# Designing a minibinder against a bacterial KOW domain-containing protein

The target is a KOW domain-containing protein from bacteria.

Target sequence: MIERFKKGYFARSKAGHDKDTLYVILDRDDRFVYLSDGRLKEVSNPKKKKEKHLQFIASQAEEIAAKLDSGLEITNEDVRRSLKLYNQNNQ

Starting minibinder sequence: MIEANVNDKKVEKEIEVEGKTMNLEIRVFPYEDVYSLVIVLEDKKGNQLAGSAQIPKEELEKSDQVINVEVSRKVDGKIESVTLEILVIEN

Predicted starting complex, target first:
Amino acid sequence: MIERFKKGYFARSKAGHDKDTLYVILDRDDRFVYLSDGRLKEVSNPKKKKEKHLQFIASQAEEIAAKLDSGLEITNEDVRRSLKLYNQNNQ
Amino acid sequence: MIEANVNDKKVEKEIEVEGKTMNLEIRVFPYEDVYSLVIVLEDKKGNQLAGSAQIPKEELEKSDQVINVEVSRKVDGKIESVTLEILVIEN
Repeated sequence: MIERFKKGYFARSKAGHDKDTLYVILDRDDRFVYLSDGRLKEVSNPKKKKEKHLQFIASQAEEIAAKLDSGLEITNEDVRRSLKLYNQNNQ
Repeated sequence: MIEANVNDKKVEKEIEVEGKTMNLEIRVFPYEDVYSLVIVLEDKKGNQLAGSAQIPKEELEKSDQVINVEVSRKVDGKIESVTLEILVIEN
């Protein structure tokens, strides 16, 4: 069973000005999911959205998950590469 | 010398570091233009040192690549690190 909105997974916005935008989940707390696309919403200043405004994607940015599990810092380039690979594999 | 074949998703082996037996894990993440490596070195107590490296695919097509990767962790505000020499191949 996959925990919904766990860090390292993808999510897509369902609502708002950023509707349909694909993100990597960097973190979450009891109020928000913290998201980055490595471009407009950089890892240092992520987008905060409520779960109800997101579509959880049960697919993991594997390198980012590995880095997060190991305590390594995530870069904007890491996020951009992961999003590009996801889009290529899921056209 | 530590050897990593980029066609393997993961390389695991025991190595000796300064007289201590440690478990080495190298995970390989291929992208359009690079292979990204996440390297974790773990002692018998489960303490982990981590690092990463990227090898351009174009360079690996020309020759095997010898890289030096620093793996580290932070202990009580101090950094503990080890440098690993890795032979990266595409077989």

All structures and changes in binding described here were predicted by computer, and none was measured in the laboratory.

## Binder position 31 and the neighbouring sheet

Round 1 combined Y31G, V38A, A50L and S52D. In a binder loop, Y31 had hydrogen-bonded to target E63 and lain against target E63, R81 and L85. On the binder's strands, V38 had touched target K67, A50 had met target L72, and S52 had grazed both. Predicted binding fell sharply, and the variant could not be placed reliably on the target. Losing the ring may have contributed, but the mutations were not separated.

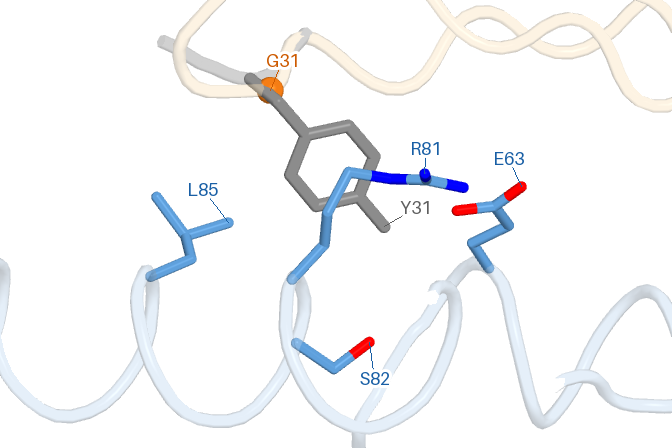
Y31G laid onto the earlier pose near target E63, R81, S82 and L85, with the old side chain in gray, the new residue in orange and target residues in blue. Here and below, any dashes link polar atoms that lie close in one sampled model; the discussion ignores those that don't recur across predictions.

Round 2 made Y31F, removing only the hydroxyl that had bonded to target E63. This yielded a binder predicted to be tighter, which became the running best. F31 kept the contacts with target E63, R81 and L85, and binder S36 now nestled against E63. The ring probably mattered more than the hydrogen bond, which may not have repaid the cost of taking a hydroxyl out of water.

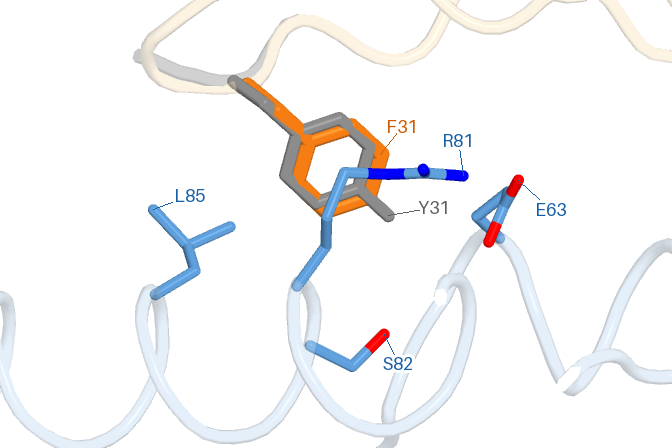
Y31F beside target E63, R81, S82 and L85.

## The binder's strands 5 and 3

Round 3 tried A50K on strand 5, where the alanine's methyl group had rested against L72 in a target loop. The mutation greatly lowered predicted affinity. K50 touched target S70 and L72 and hydrogen-bonded to the S70 backbone, but binder V38 lost a contact with target A66. A long side chain here may have held the sheet away from the target helix.

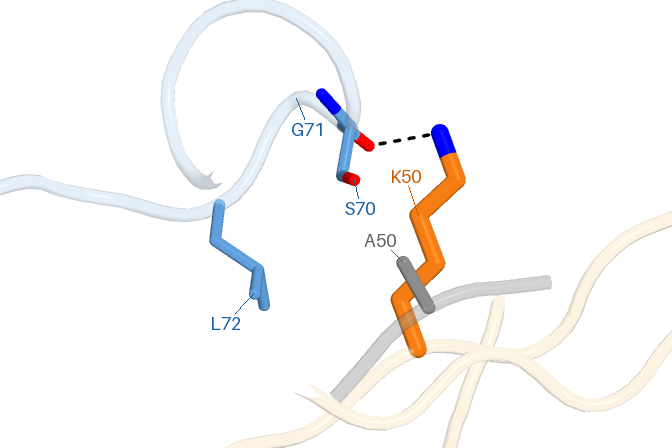
A50K beside target S70, G71 and L72.

Round 4 made Q48R on the same strand, where the glutamine had no lasting contact with the target. Predicted binding stayed about level, and the mutation was not kept. R48 hydrogen-bonded to the backbone of target D69, and binder A50 gained a contact with target S70. A bond at the rim of an interface competes with water, which may explain the lack of gain.

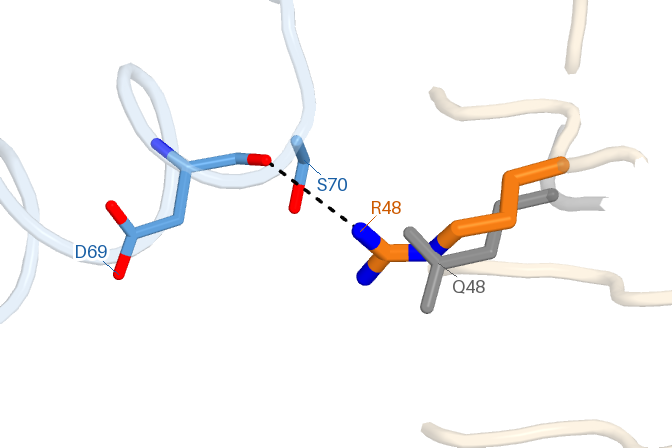
Q48R beside target D69 and S70.

Round 5 tested F29I on strand 3, where the ring had covered E62, E63 and A66 of a target helix. The result was a far looser binder in the prediction. I29 still met both glutamates but no longer reached target A66. Although also hydrophobic, isoleucine is shorter and branched, and it probably could not cover the helix as a flat ring did.

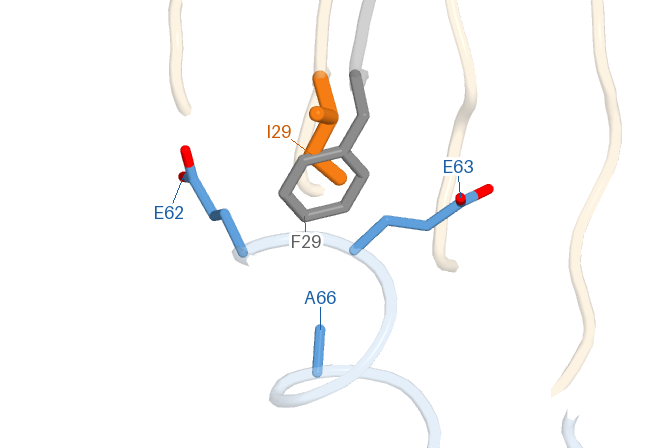
F29I beside target E62, E63 and A66.

## The binder's loop and position 50

Round 6 combined R27D, F31I, E32R and A50I. Binder R27 had touched target A66, F31 had lain against target E63, R81 and L85, E32 had formed a salt bridge with target K84, and A50 had met target L72. Together the mutations greatly lowered predicted affinity and left no dependable model of the complex. Losing the ring and placing a positive charge near K84 were both plausible causes, though neither was isolated.

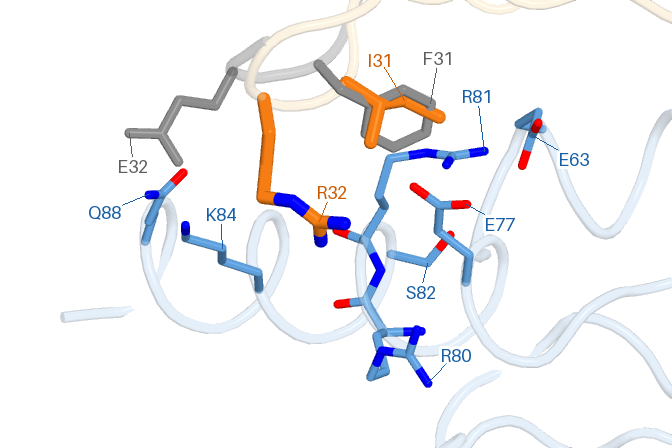
F31I and E32R laid onto the earlier pose near target E63, E77, R80, R81, S82, K84 and Q88.

Round 7 placed A50E at the methyl contact with target L72. Predicted binding dropped steeply, although E50 touched both target S70 and L72. Since lysine had also fared badly, the sign of the charge was unlikely to be the issue. The site seemed to resist long, charged side chains of either kind.

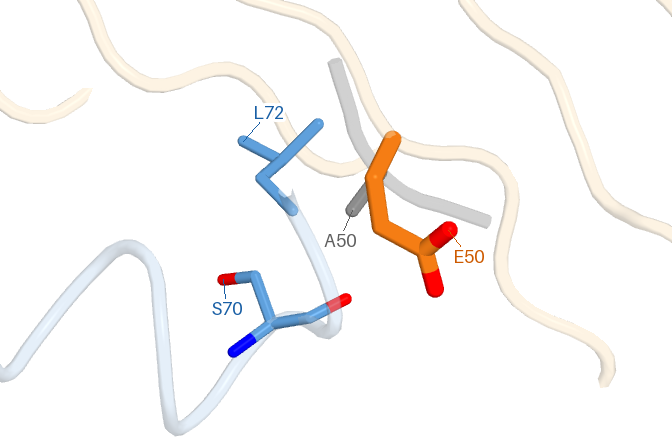
A50E beside target S70 and L72.

Round 8 tried A50S, adding a hydroxyl to that same methyl beside target L72. This gave a binder predicted to be about equivalent to the running best, and alanine was retained. S50 kept the L72 contact and hydrogen-bonded to the backbone of target S70. Some polarity was apparently acceptable as long as the side chain stayed small.

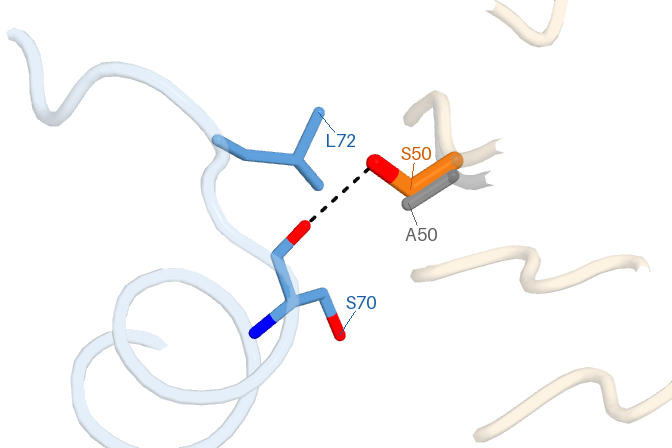
A50S beside target S70 and L72.

Round 9 made E32D, shortening the loop residue that paired with target K84. The mutation left predicted affinity essentially unchanged and was not adopted. D32 preserved the salt bridge and added a hydrogen bond to target Q88. Either acid seemed able to reach the flexible lysine.

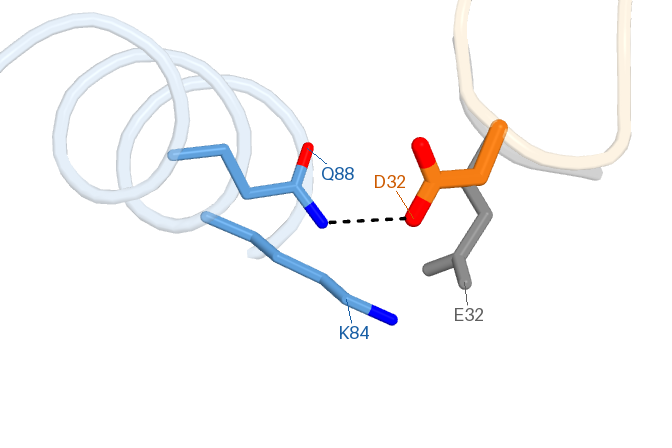
E32D beside target K84 and Q88.

## Across the binder's sheet

Round 10 combined R27Q, P30K, V34L and D64P. Binder R27 had rested against target A66, P30 and V34 had only skimmed target L85 and R81 respectively, and D64 lay in a loop without steady target contact. Predicted binding rose greatly, and all four mutations entered the running best.

L34, on strand 4, now lay firmly against target R81. Q27 only brushed target A66, K30 remained marginal to target L85, and P64 made no lasting contact. Leucine's extra reach may have covered the arginine's hydrocarbon stem, and the proline exchanges may have favored the binder's fold, but no single mutation could be credited.

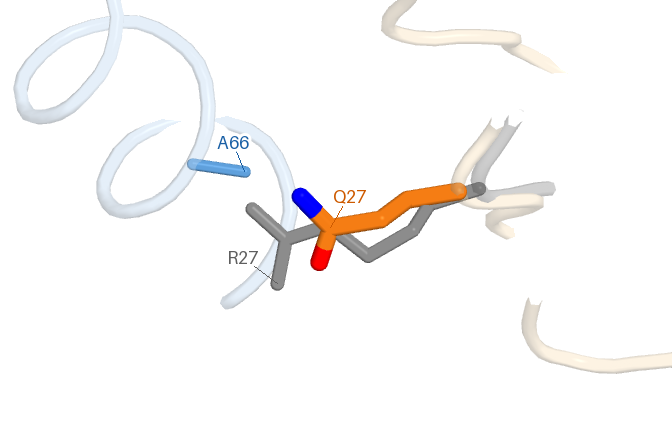
R27Q beside target A66.

Round 11 brought together K30L, F31R, V38S and A50E. Binder K30 had grazed target L85, F31 had met target E63, R81 and L85, V38 had touched target A66, and A50 had sat against target S70 and L72. The variant was predicted to be far looser, and its position on the target was uncertain. A50E had been damaging alone, and making positions 31 and 38 polar may have compounded the loss.

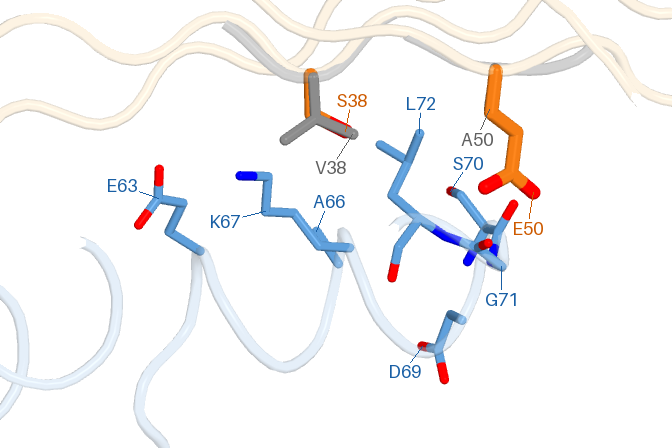
A50E and V38S laid onto the earlier pose near target E63, A66, K67, D69, S70, G71 and L72.

Round 12 combined Q27R, L34F, A50K and G51S. Binder Q27 and G51 had lightly touched target A66 and L72 respectively, while L34 had met target R81 and A50 had met target S70 and L72. The set greatly lowered predicted affinity.

R27 lay against target A66 and hydrogen-bonded to its backbone and to target S70. K50 bonded to the S70 backbone and spread over target S70, G71 and L72. F34 and S51 kept their predecessors' contacts, while binder S36 lost its close fit against target E63. A50K was a likely contributor, given round 3, and the added hydrogen bonds did not compensate.

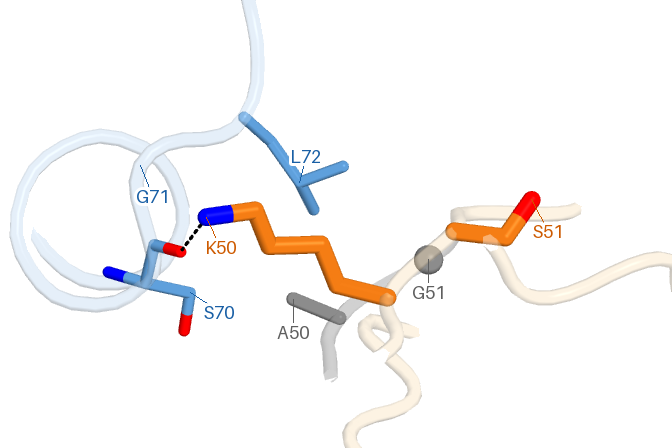
A50K and G51S beside target S70, G71 and L72.

Round 13 tested A50I alone, putting a larger hydrophobic group where alanine had met target S70 and L72. Predicted binding went down. I50 reached target G71 as well, but binder V38 lost target A66, as it had in round 3. Bulk therefore seemed unfavorable even without charge, probably because it disturbed the neighbouring fit.

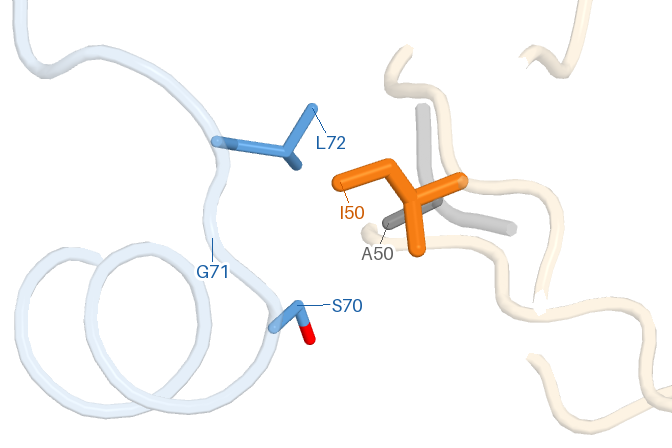
A50I beside target S70, G71 and L72.

Round 14 combined F29W, F31Y, S36I and S52E. Binder F29 had covered target E62, E63 and A66, and F31 had met target E63, R81 and L85. S36 had touched and hydrogen-bonded to that same E63, and S52 had skimmed target K67 and L72. The prediction was a much looser binder with no trustworthy bound arrangement. Enlarging several side chains around E63 may have crowded it, though their separate effects were unresolved.

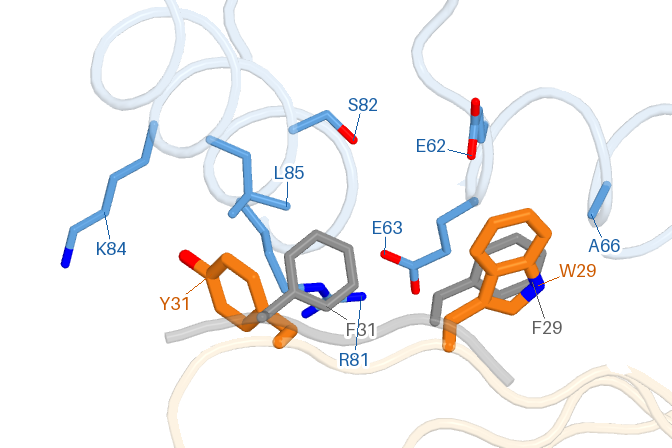
F31Y and F29W near target E62, E63, A66, R81, S82, K84 and L85.

## Side chains facing the target's helices

Round 15 made F29M, replacing the ring over target E62, E63 and A66 with a flexible chain. The mutation lowered predicted affinity, though less severely than F29I had. Like isoleucine, M29 kept the glutamate contacts and lost target A66. That shared loss suggested that phenylalanine's value lay in spanning the whole patch.

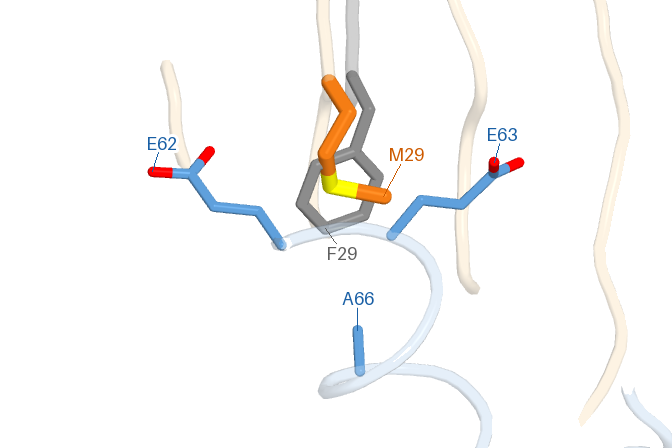
F29M beside target E62, E63 and A66.

Round 16 tried L34F alone, at the leucine lying against target R81. Predicted binding declined. F34 still touched R81, but binder E32 lost a hydrogen bond that it made to target Q88 in the running best. Aromatic rings often pair well with arginine, yet this one may have nudged the nearby binder loop out of place.

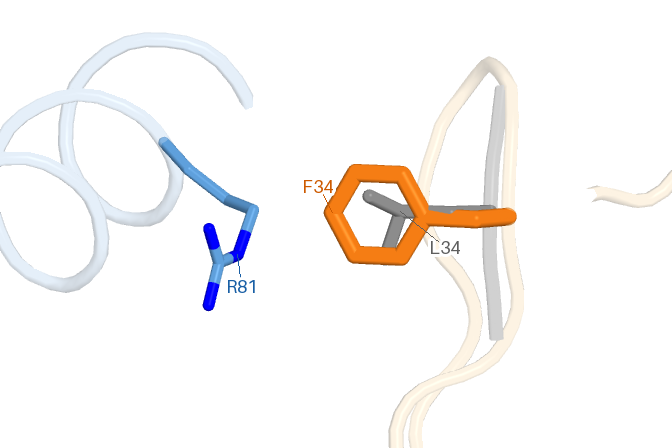
L34F beside target R81.

Round 17 combined F31Y, E32Y, A50K and S52T. Binder F31 had met target E63, R81 and L85, and E32 had bonded to target K84 and Q88. A50 had touched target S70 and L72, and S52 had brushed target K67 and L72. The combination yielded a binder predicted to be looser.

Y31 regained its hydrogen bond to target E63, Y32 touched target Q88 but offered no salt bridge, K50 bonded to the target S70 backbone, and T52 stayed peripheral. Binder V38 shifted from target A66 to E63, while binder S36 lost its snug contact with E63. F31Y and A50K both agreed with earlier single comparisons, but the contacts did not explain why the loss was milder than for A50K alone.

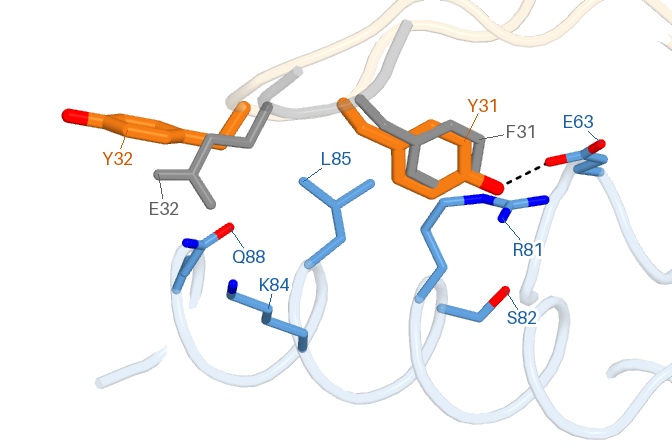
F31Y and E32Y near target E63, R81, S82, K84, L85 and Q88.

Round 18 made S36Y on strand 4, where the serine had fitted against target E63 and hydrogen-bonded to it. The mutation greatly lowered predicted affinity. Y36 touched target E63 and R81 but lacked the hydrogen bond. Binder F31 moved from target E63 toward K84, binder L34 lost target R81, and binder E32 lost its bond to target Q88. The large ring appeared to displace its neighbours from their partners.

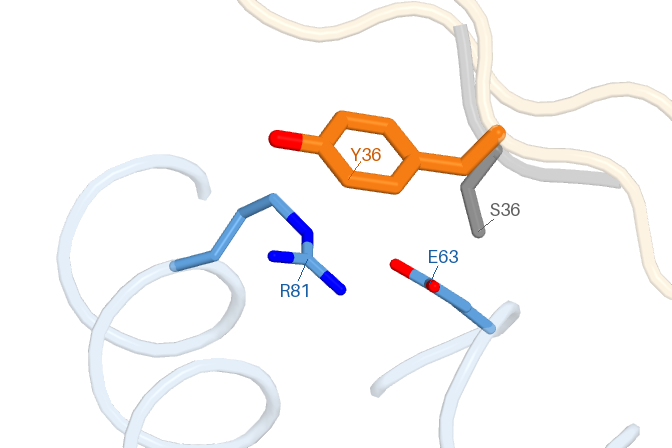
S36Y beside target E63 and R81.

## The whole interface

The best design overall came from round 10 and carried R27Q, P30K, Y31F, V34L and D64P. It was predicted to bind far better than the starting design, with a confidently modelled interface.

Final minibinder sequence: MIEANVNDKKVEKEIEVEGKTMNLEIQVFKFEDLYSLVIVLEDKKGNQLAGSAQIPKEELEKSPQVINVEVSRKVDGKIESVTLEILVIEN

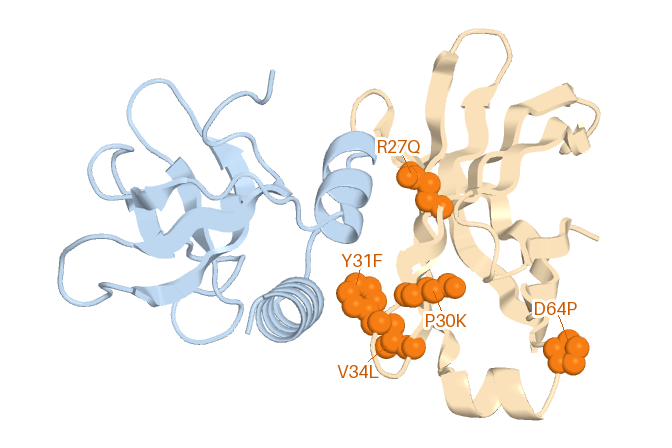
The final complex, with the target in pale blue, the binder in pale orange and side chains that differ from the start as orange spheres.

Against the target's helices, the predictions favored phenylalanine at binder position 29, spanning target E62, E63 and A66, and at position 31, against target E63, R81 and L85. At position 34, beside target R81, they preferred leucine to phenylalanine, although leucine's advantage over valine was never isolated. Either glutamate or aspartate served at position 32 to pair with target K84 and Q88.

Elsewhere the predictions favored compact residues: serine at binder position 36 to bond with target E63, and alanine or serine at position 50 against target S70 and L72. Binder V38 supplied a contact with target A66 but was never varied alone.

The changes to avoid, by these predictions, were bulk at positions 36 and 50, long charged residues at 50, aliphatic replacements at 29 and a return to tyrosine at 31. Extra hydrogen bonds at the rim brought no evident gain, and the target seemed to reward side chains that covered its surface while leaving their neighbours in place.